Mutations in a minibinder against an Aegilops tauschii K-box protein

The binder covers a largely helical surface of the K-box domain-containing protein from Aegilops tauschii subsp. strangulata. The N-terminal part of the target offers aliphatic side chains and glutamates, followed by a stretch rich in lysine and arginine, while the C-terminal part presents a hydrophobic, partly aromatic patch. The binder is an 80-residue miniprotein of three helices. All structures and binding effects described here are computed, not measured.

Target sequence: MLVIPELEQEVKLQSESKSTRKELRHLRMERDSVEDTIHRLEWSLQFEDLTENEKGKLLSEHDNLLQKLKGIRCLLRDAQMQHHQKFHKVWGQLMKTGYQNSRFAHQVMYL

Starting binder sequence: SEEEEVARNVKIIVLRSQMIHMLLFKIPEKEADKIDKELKKIKDKAMEYAGKDAKKVAELAEKALKLLAEVAEKVKKLLQ

Folding the sequences together gives this model.
């Protein structure tokens, strides 16, 4: 049974959750920036008239960015999986308390 | 009993808050900050009234539901 101490804990955790949310937003922004850079490099490699030295430099940077993007995507995927598992658990607990708005609940569950 | 009703509504507020937090990752930071502030007000008021006014705590649980609905609608629009 939840009491005032658990509500106080939840208020404290809200600040920590905000910090975590900001970090994950940074990762999404970095992912988007890296994807944009990769697309620009791929366009240059395909359509620009490059010297062999210039082409070598772009291919090396392209490989570096692909590895960076893979790392960012893994971190985001892991966060999404943990988020989905936690959401499902919290949802089950809310339903046990007699929550009756099933249409709204259904909408939220599939986000 | 009145005490059981308050405990139930406090648990509902906490669960709805946790659901809101899990959805805030998907909306713009400025909107998420605004919602964080509103949600903190709900939780602070729930702590204030939990031993004093069961009807007020029930109203705060309903506010948390409305806020969750607003957040869910924002996320739905961003996914379209």
């Amino acid at each position: 049974m939840l009491v005032i101490p658990e509500l106080e804990q939840e208020v404290k955790l809200q600040s920590e959750s905000k910090s975590t949310r900001k970090e994950l937003r940074h990762l999404r922004m970095e992912r988007d920036s890296v994807e944009d850079t990769i697309h620009r490099l791929e366009w240059s490699l395909q359509f620009e008239d490059l010297t062999e030295n210039e082409k070598g430099k772009l291919l090396s940077e392209h490989d570096n960015l692909l590895q960076k993007l893979k790392g960012i995507r893994c971190l985001l995927r892991d966060a999404q999986m943990q988020h989905h598992q936690k959401f499902h658990k919290v949802w089950g607990q809310l339903m046990k308390t007699g929550y009756q708005n099933s249409r709204f609940a259904h909408q939220v569950m599939y986000l | 009993s009145e005490e059981e009703e308050v405990a139930r509504n406090v648990k509902i507020i906490v669960l709805r808050s946790q659901m809101i937090h899990m959805l805030l990752f998907k909306i713009p930071e400025k909107e998420a900050d605004k919602i964080d502030k509103e949600l903190k007000k709900i939780k602070d008021k729930a702590m204030e009234y939990a031993g004093k006014d069961a009807k007020k705590v029930a109203e705060l649980a309903e506010k948390a539901l409305k806020l969750l609905a607003e957040v869910a609608e924002k996320v739905k629009k961003l996914l379209q």

Each step mutates the current lead, the best design so far, and is compared with it. The starting binder is the first lead.

Step 1. For A7S, the takeaway is that predicted binding holds steady. A7, early in binder helix 1, packs against target M1, whereas the more polar serine only grazes target V3. A small contact at the end of the target chain appears dispensable, and the lead is unchanged.

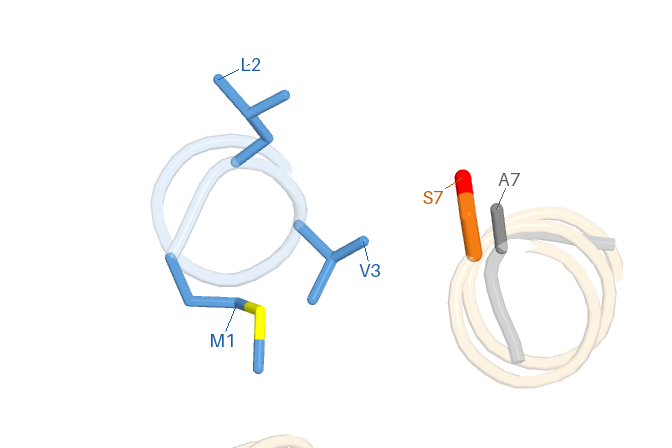
A7S beside target M1, L2 and V3, with the old side chain in gray, the new one in orange and target residues in blue. Throughout, dashed lines are the polar contacts of just the one model drawn; some don't hold up in repeat predictions, and the text doesn't count them.

Step 2. The A7E variant parallels the current lead in predicted binding. Glutamate trades the alanine's contact with target M1 for packing against target V3, and its charge finds no salt-bridge partner. This edge of the interface seems to accept a long acidic side chain without rewarding it. A7 stays.

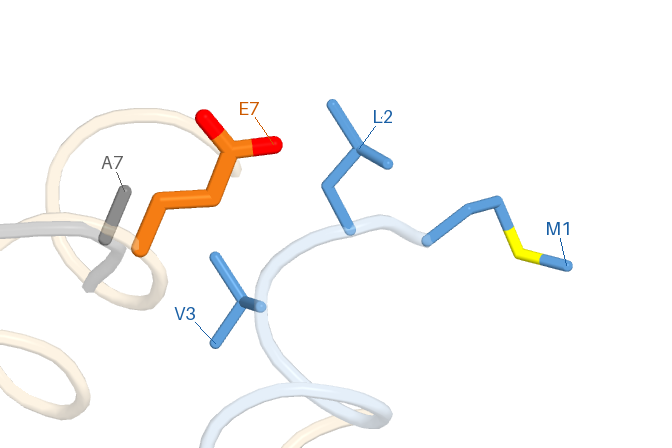
A7E with target M1, L2 and V3.

Step 3. R8K leaves modelled binding essentially unchanged. R8, in binder helix 1, donates a hydrogen bond to the backbone of target T97; the shorter lysine keeps the charge but makes no lasting contact. Elsewhere, binder D33 gains a salt bridge to target K22 and binder E73 a hydrogen bond to target Q107. These may offset the loss, or the original bond may matter little. The mutation is not kept.

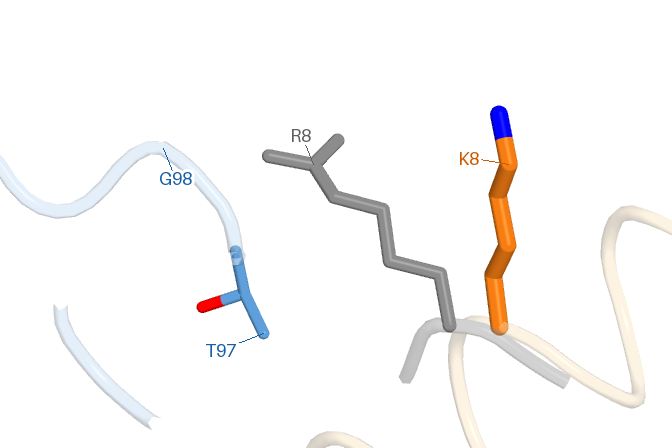
R8K with target T97 and G98.

Step 4. With L24I, predicted binding stays level. L24, near the end of binder helix 1, packs against target R21 and hydrogen-bonds through its backbone to target R25. Isoleucine loses that bond but keeps the packing, suggesting that either aliphatic shape can rest against the arginine. The lead remains as it was.

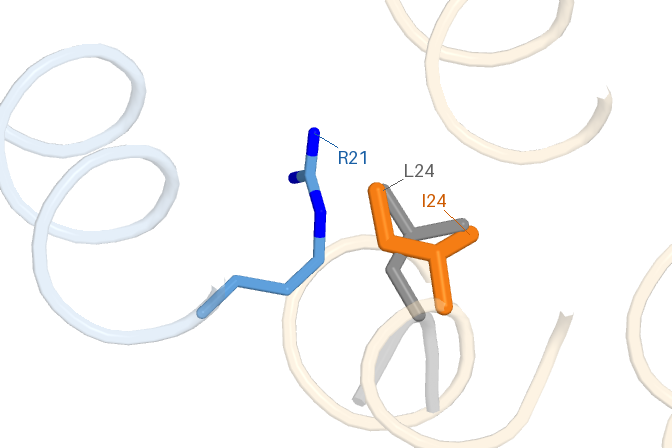
L24I with target R21.

Step 5. The L68I variant is computed to bind about as well as the current lead. L68, in binder helix 3, packs against target F104. Isoleucine, equal in size but branched closer to the backbone, gives up this contact and only brushes target Y99 and V108. The leucine's contact therefore seems to contribute little, and the mutation is not adopted.

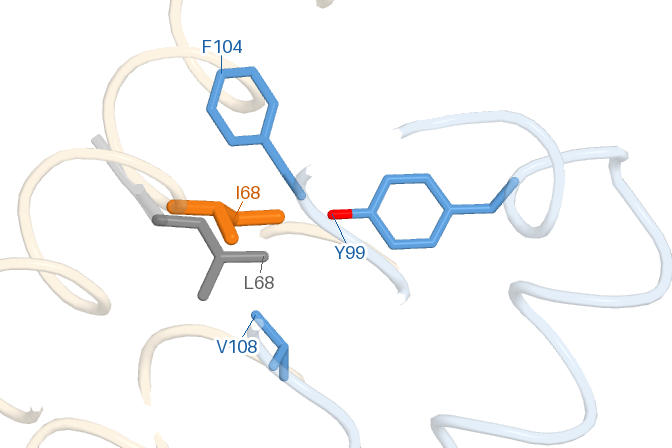
L68I with target Y99, F104 and V108.

Step 6. M22Y+K26Y+D36V weakens predicted binding. In the lead, binder M22 packs against target H83, K86, F87 and V90, binder K26 hydrogen-bonds to the backbone of target L111, and binder D36 forms a salt bridge with target R21. The variant cannot be placed on the target with confidence, so its contacts are unknown. Bulky tyrosines may crowd the end of helix 1, and valine removes a charge from helix 2, but no single mutation can be blamed. All are discarded.

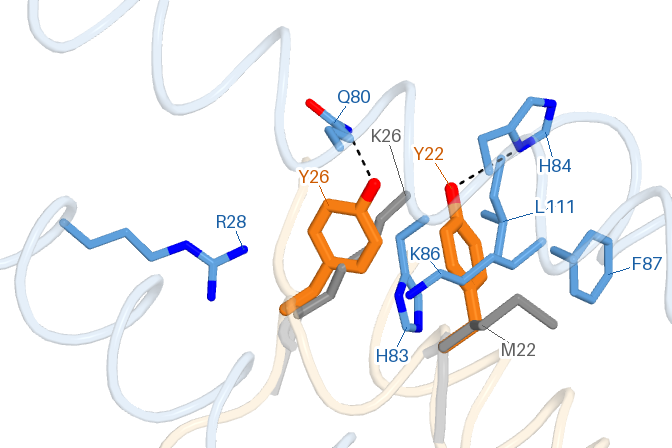
M22Y and K26Y with target R28, Q80, H83, H84, K86, F87 and L111.

Step 7. For I27K, predicted binding deteriorates. I27 lies in the loop after binder helix 1, where its backbone hydrogen-bonds to target R25. The lysine variant has no reliable modelled position. Repulsion is a plausible cause, since the new positive charge would approach target R21, K22, R25 and R28, although losing a hydrophobic side chain could also unsettle the loop. I27 stays.

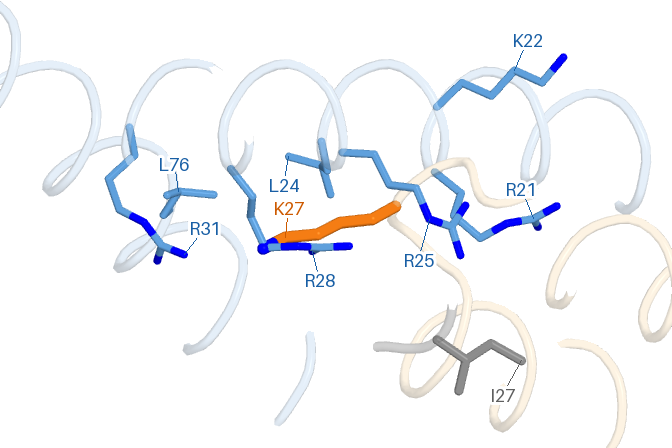
I27K, with the variant superposed on the earlier design's pose, beside target R21, K22, L24, R25, R28, R31 and L76.

Step 8. The Q18K variant matches the current lead in predicted binding. Q18, midway along binder helix 1, hydrogen-bonds to target E10 and packs against target V90. Lysine packs against both and makes a salt bridge to the glutamate. Either side chain offers a hydrocarbon stem and a polar tip, which may explain why they are interchangeable. The lead is unchanged.

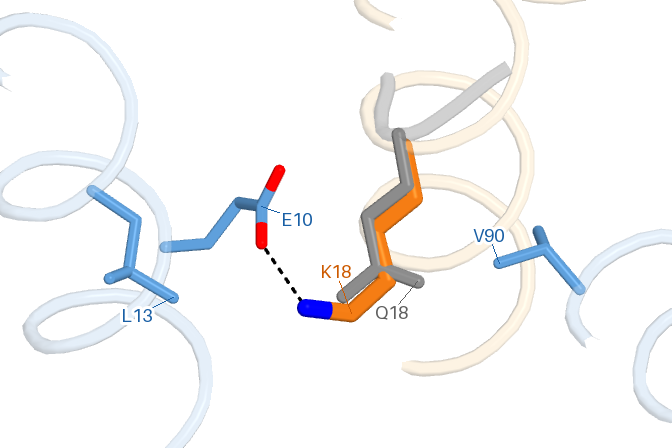
Binder mutation Q18K with target E10, L13 and V90.

Step 9. V14T has no clear effect on modelled binding. V14, in binder helix 1, packs against target L7 and E10. Threonine has a similar shape, with a hydroxyl replacing a methyl group, and retains only the E10 contact. The packing against L7 appears expendable here, and the mutation is not kept.

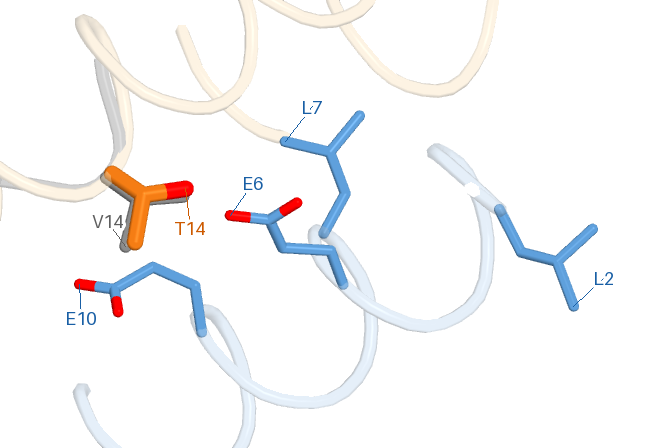
V14T with target L2, E6, L7 and E10.

Step 10. With L68F, predicted binding improves greatly. Like the leucine, the phenylalanine in binder helix 3 packs against target F104, but it offers a broader, aromatic face. Contacts also shift along helix 1: binder M22 gains target V108, binder F25 gains target L111, and binder K26 hydrogen-bonds to the backbone of target Y110. Meanwhile binder I12, V14 and M19 lose their contacts with target T97, L7 and F87, respectively. Since isoleucine brought no benefit, the larger ring probably helps by reseating the binder against the target's C-terminal patch. This variant becomes the current lead.

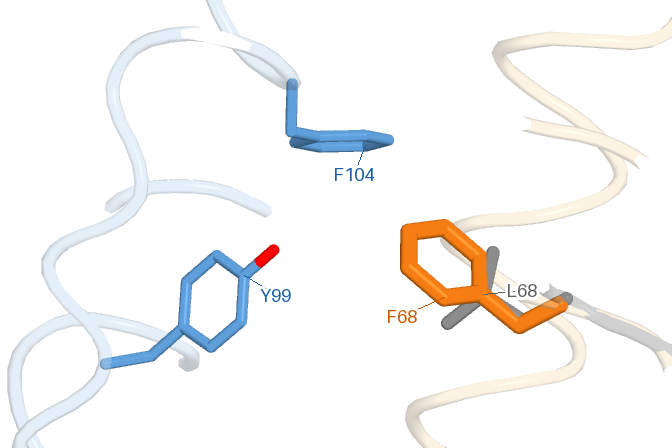
L68F with target Y99 and F104, with the old binder superposed on the new pose.

Step 11. The I27L+E29D+K43L variant outperforms the current lead in predicted binding. In the binder loop, L27 lacks the isoleucine's backbone hydrogen bond to target R25 and has no persistent contact. In helix 2, D29 keeps the glutamate's salt bridge to target K22 and adds one to target R21. L43 gives up the lysine's salt bridge to target E10, hydrogen bond to Q14 and packing on L7, but still packs against target E10 and V11. Elsewhere, binder K26 gains target Q107 and V108, while binder F68 leaves target F104. Closer charge pairing and a more hydrophobic contact could both help, but their effects cannot be separated. All three mutations are carried forward.

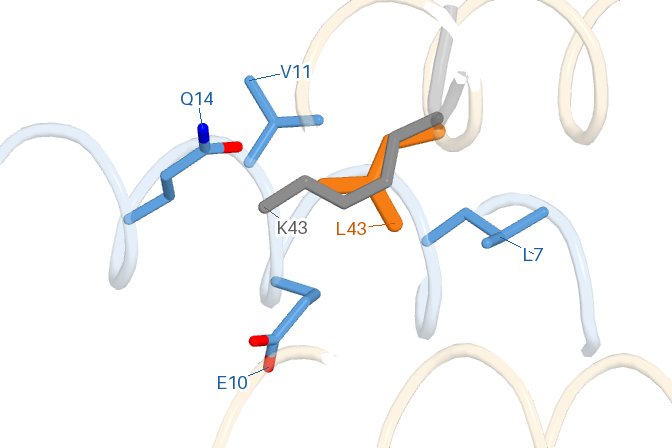
K43L with target L7, E10, V11 and Q14.

Step 12. D33N leaves predicted binding about the same. D33, in binder helix 2, forms salt bridges with target R21 and K22, whereas neutral asparagine only skims target K18 and R21. Nearby binder D29 also loses its bridges to target R21 and K22. The contacts do not explain why these losses cost so little. D33 stays.

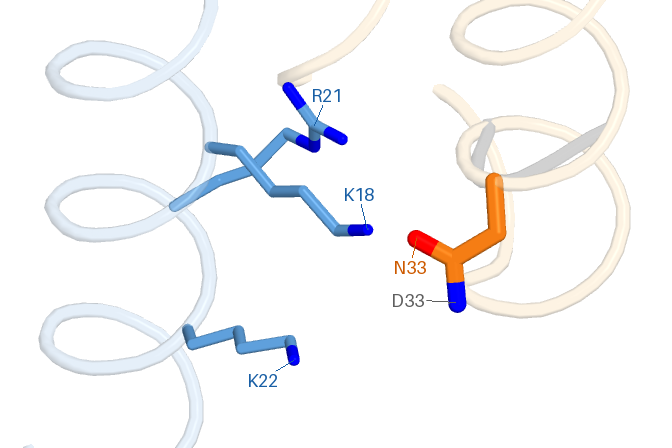
D33N with target K18, R21 and K22.

Step 13. For V14T, now made in the newer lead, modelled binding holds steady. Binder V14 here packs against target E6 and E10, and threonine keeps both contacts while hydrogen-bonding to E6. The new bond may merely compensate for removing water from the hydroxyl. The mutation is not adopted.

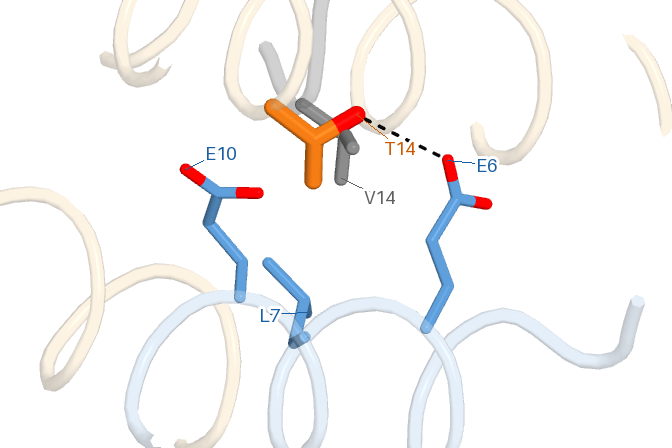
V14T with target E6, L7 and E10.

Step 14. The D44R variant parallels the current lead in computed binding. D44, in binder helix 2, only grazes target V11, and arginine makes no lasting contact. Binder D29 gains a salt bridge to target R25, while binder K40 loses its packing on target V11. The tolerated charge reversal suggests that position 44 is peripheral. The lead is unchanged.

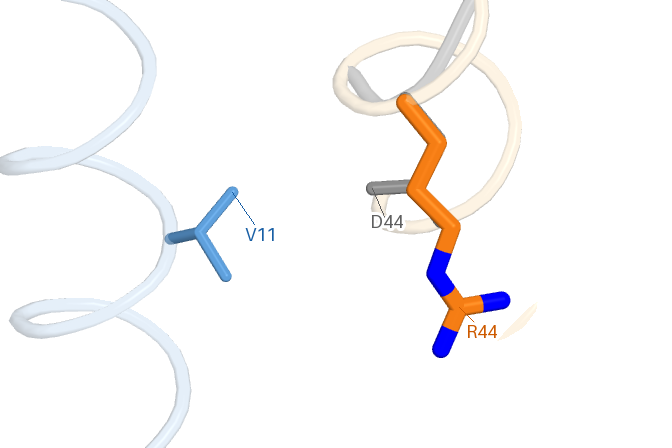
D44R with target V11.

Step 15. H21A+F25H+K26H weakens predicted binding. All three positions lie toward the end of binder helix 1. A21 packs against target F87 in place of the histidine's contacts with target Q14 and S17. H25 keeps the phenylalanine's packing on target R21 and L24 and hydrogen-bonds to target R28, but loses target T20 and L111. H26 hydrogen-bonds to the backbone of target V108, where lysine reached the backbone of target Q107 and Y110. Reduced hydrophobic packing or shorter reach could be responsible, though this step alone cannot assign the loss. The variant is set aside.

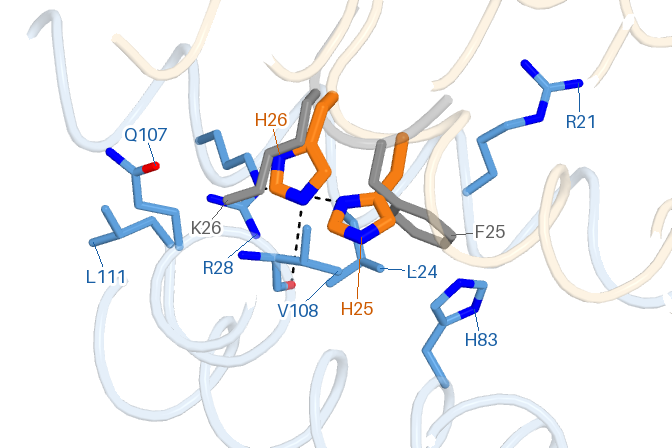
F25H and K26H with target R21, L24, R28, H83, Q107, V108 and L111.

Step 16. With V14I, predicted binding stays level. The extra carbon lets this helix 1 residue reach target L7 while keeping the valine's contacts with target E6 and E10. Together with the threonine results, this suggests that the site accepts several β-branched side chains without a clear preference. V14 stays.

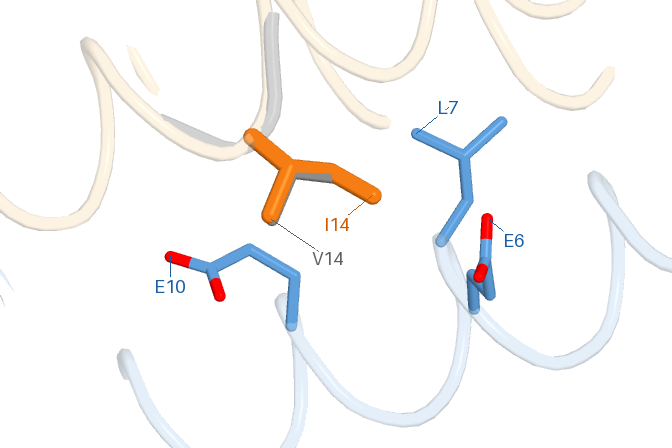
V14I with target E6, L7 and E10.

Step 17. The K26R variant is expected to bind much like the current lead. At the end of binder helix 1, arginine preserves the lysine's hydrogen bonds to the backbone of target Q107 and Y110, though not its packing against target V108. A long, positively charged donor appears sufficient in either form. The mutation is not kept.

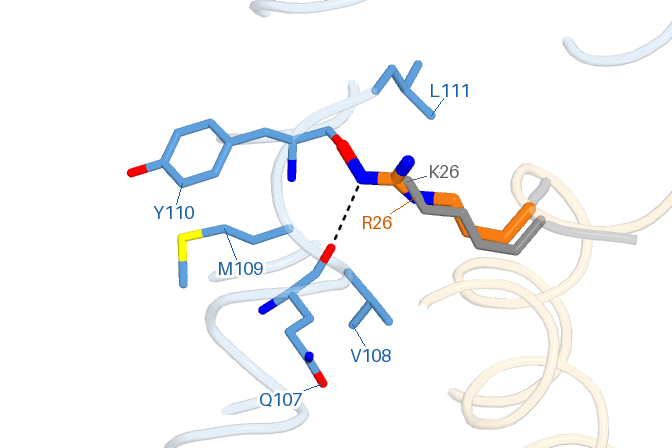
K26R with target Q107, V108, M109, Y110 and L111.

Step 18. H21A strengthens predicted binding. Binder H21 packs against target Q14 and S17, whereas alanine packs against target F87. Binder S17 gains hydrogen bonds to target Q14, binder M19 exchanges target L94 for Q93, and binder M22 leaves target H83 and K86. Removing the ring probably lets helix 1 settle closer to the target, and alanine also favors helical structure. Because H21A helps alone, the loss in step 15 most likely comes from F25H, K26H or both. This variant becomes the lead.

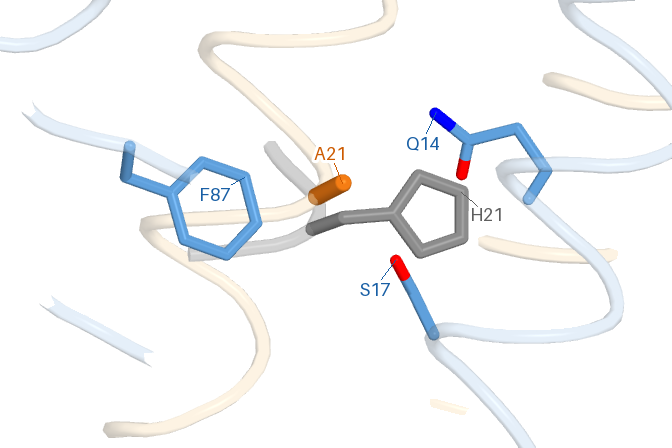
H21A with target Q14, S17 and F87.

The best design overall carries H21A+I27L+E29D+K43L+L68F. It is predicted to bind far better than the starting binder, and its interface is modelled with confidence.

Final binder sequence: SEEEEVARNVKIIVLRSQMIAMLLFKLPDKEADKIDKELKKILDKAMEYAGKDAKKVAELAEKALKLFAEVAEKVKKLLQ

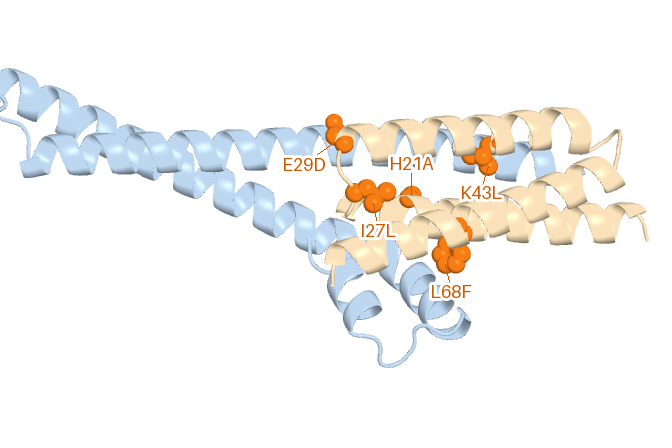
The final complex, with the target in pale blue, the binder in pale orange and side chains that differ from the start as orange spheres.

The predictions favor hydrophobic coverage of the target's C-terminal patch. In the final model, binder M22 packs against target F87, W91, L94 and V108, binder F25 bridges target T20, R21 and L24 to target H83, F87 and L111, and binder L23, V75 and L79 gather around target F104. The clearest individual preferences are for a small side chain at binder position 21, beside target F87, and a large aromatic one at position 68. F68 ends up against target L94, so its value may lie in seating the binder more than in any one pairing.

Polar contacts flank this patch. Lysine or arginine at binder position 26 reaches the backbone of target Q107 and Y110, and binder S17 and Q18 hydrogen-bond to target E10. Binder D29, D33 and D36 complement the basic stretch of target R21, K22 and R25, although the charge at 33 appears dispensable. Binder L43 and M47 cover the region of target L7 to V11, with the support for L27, D29 and L43 applying only to the group.

The predictions argue against lysine at binder position 27, histidines at 25 and 26 together, and the combination M22Y+K26Y+D36V. The substitutions tried at binder positions 7, 8, 14, 18, 24 and 44 make little computed difference, so an added hydrogen bond or salt bridge should not by itself be expected to improve binding.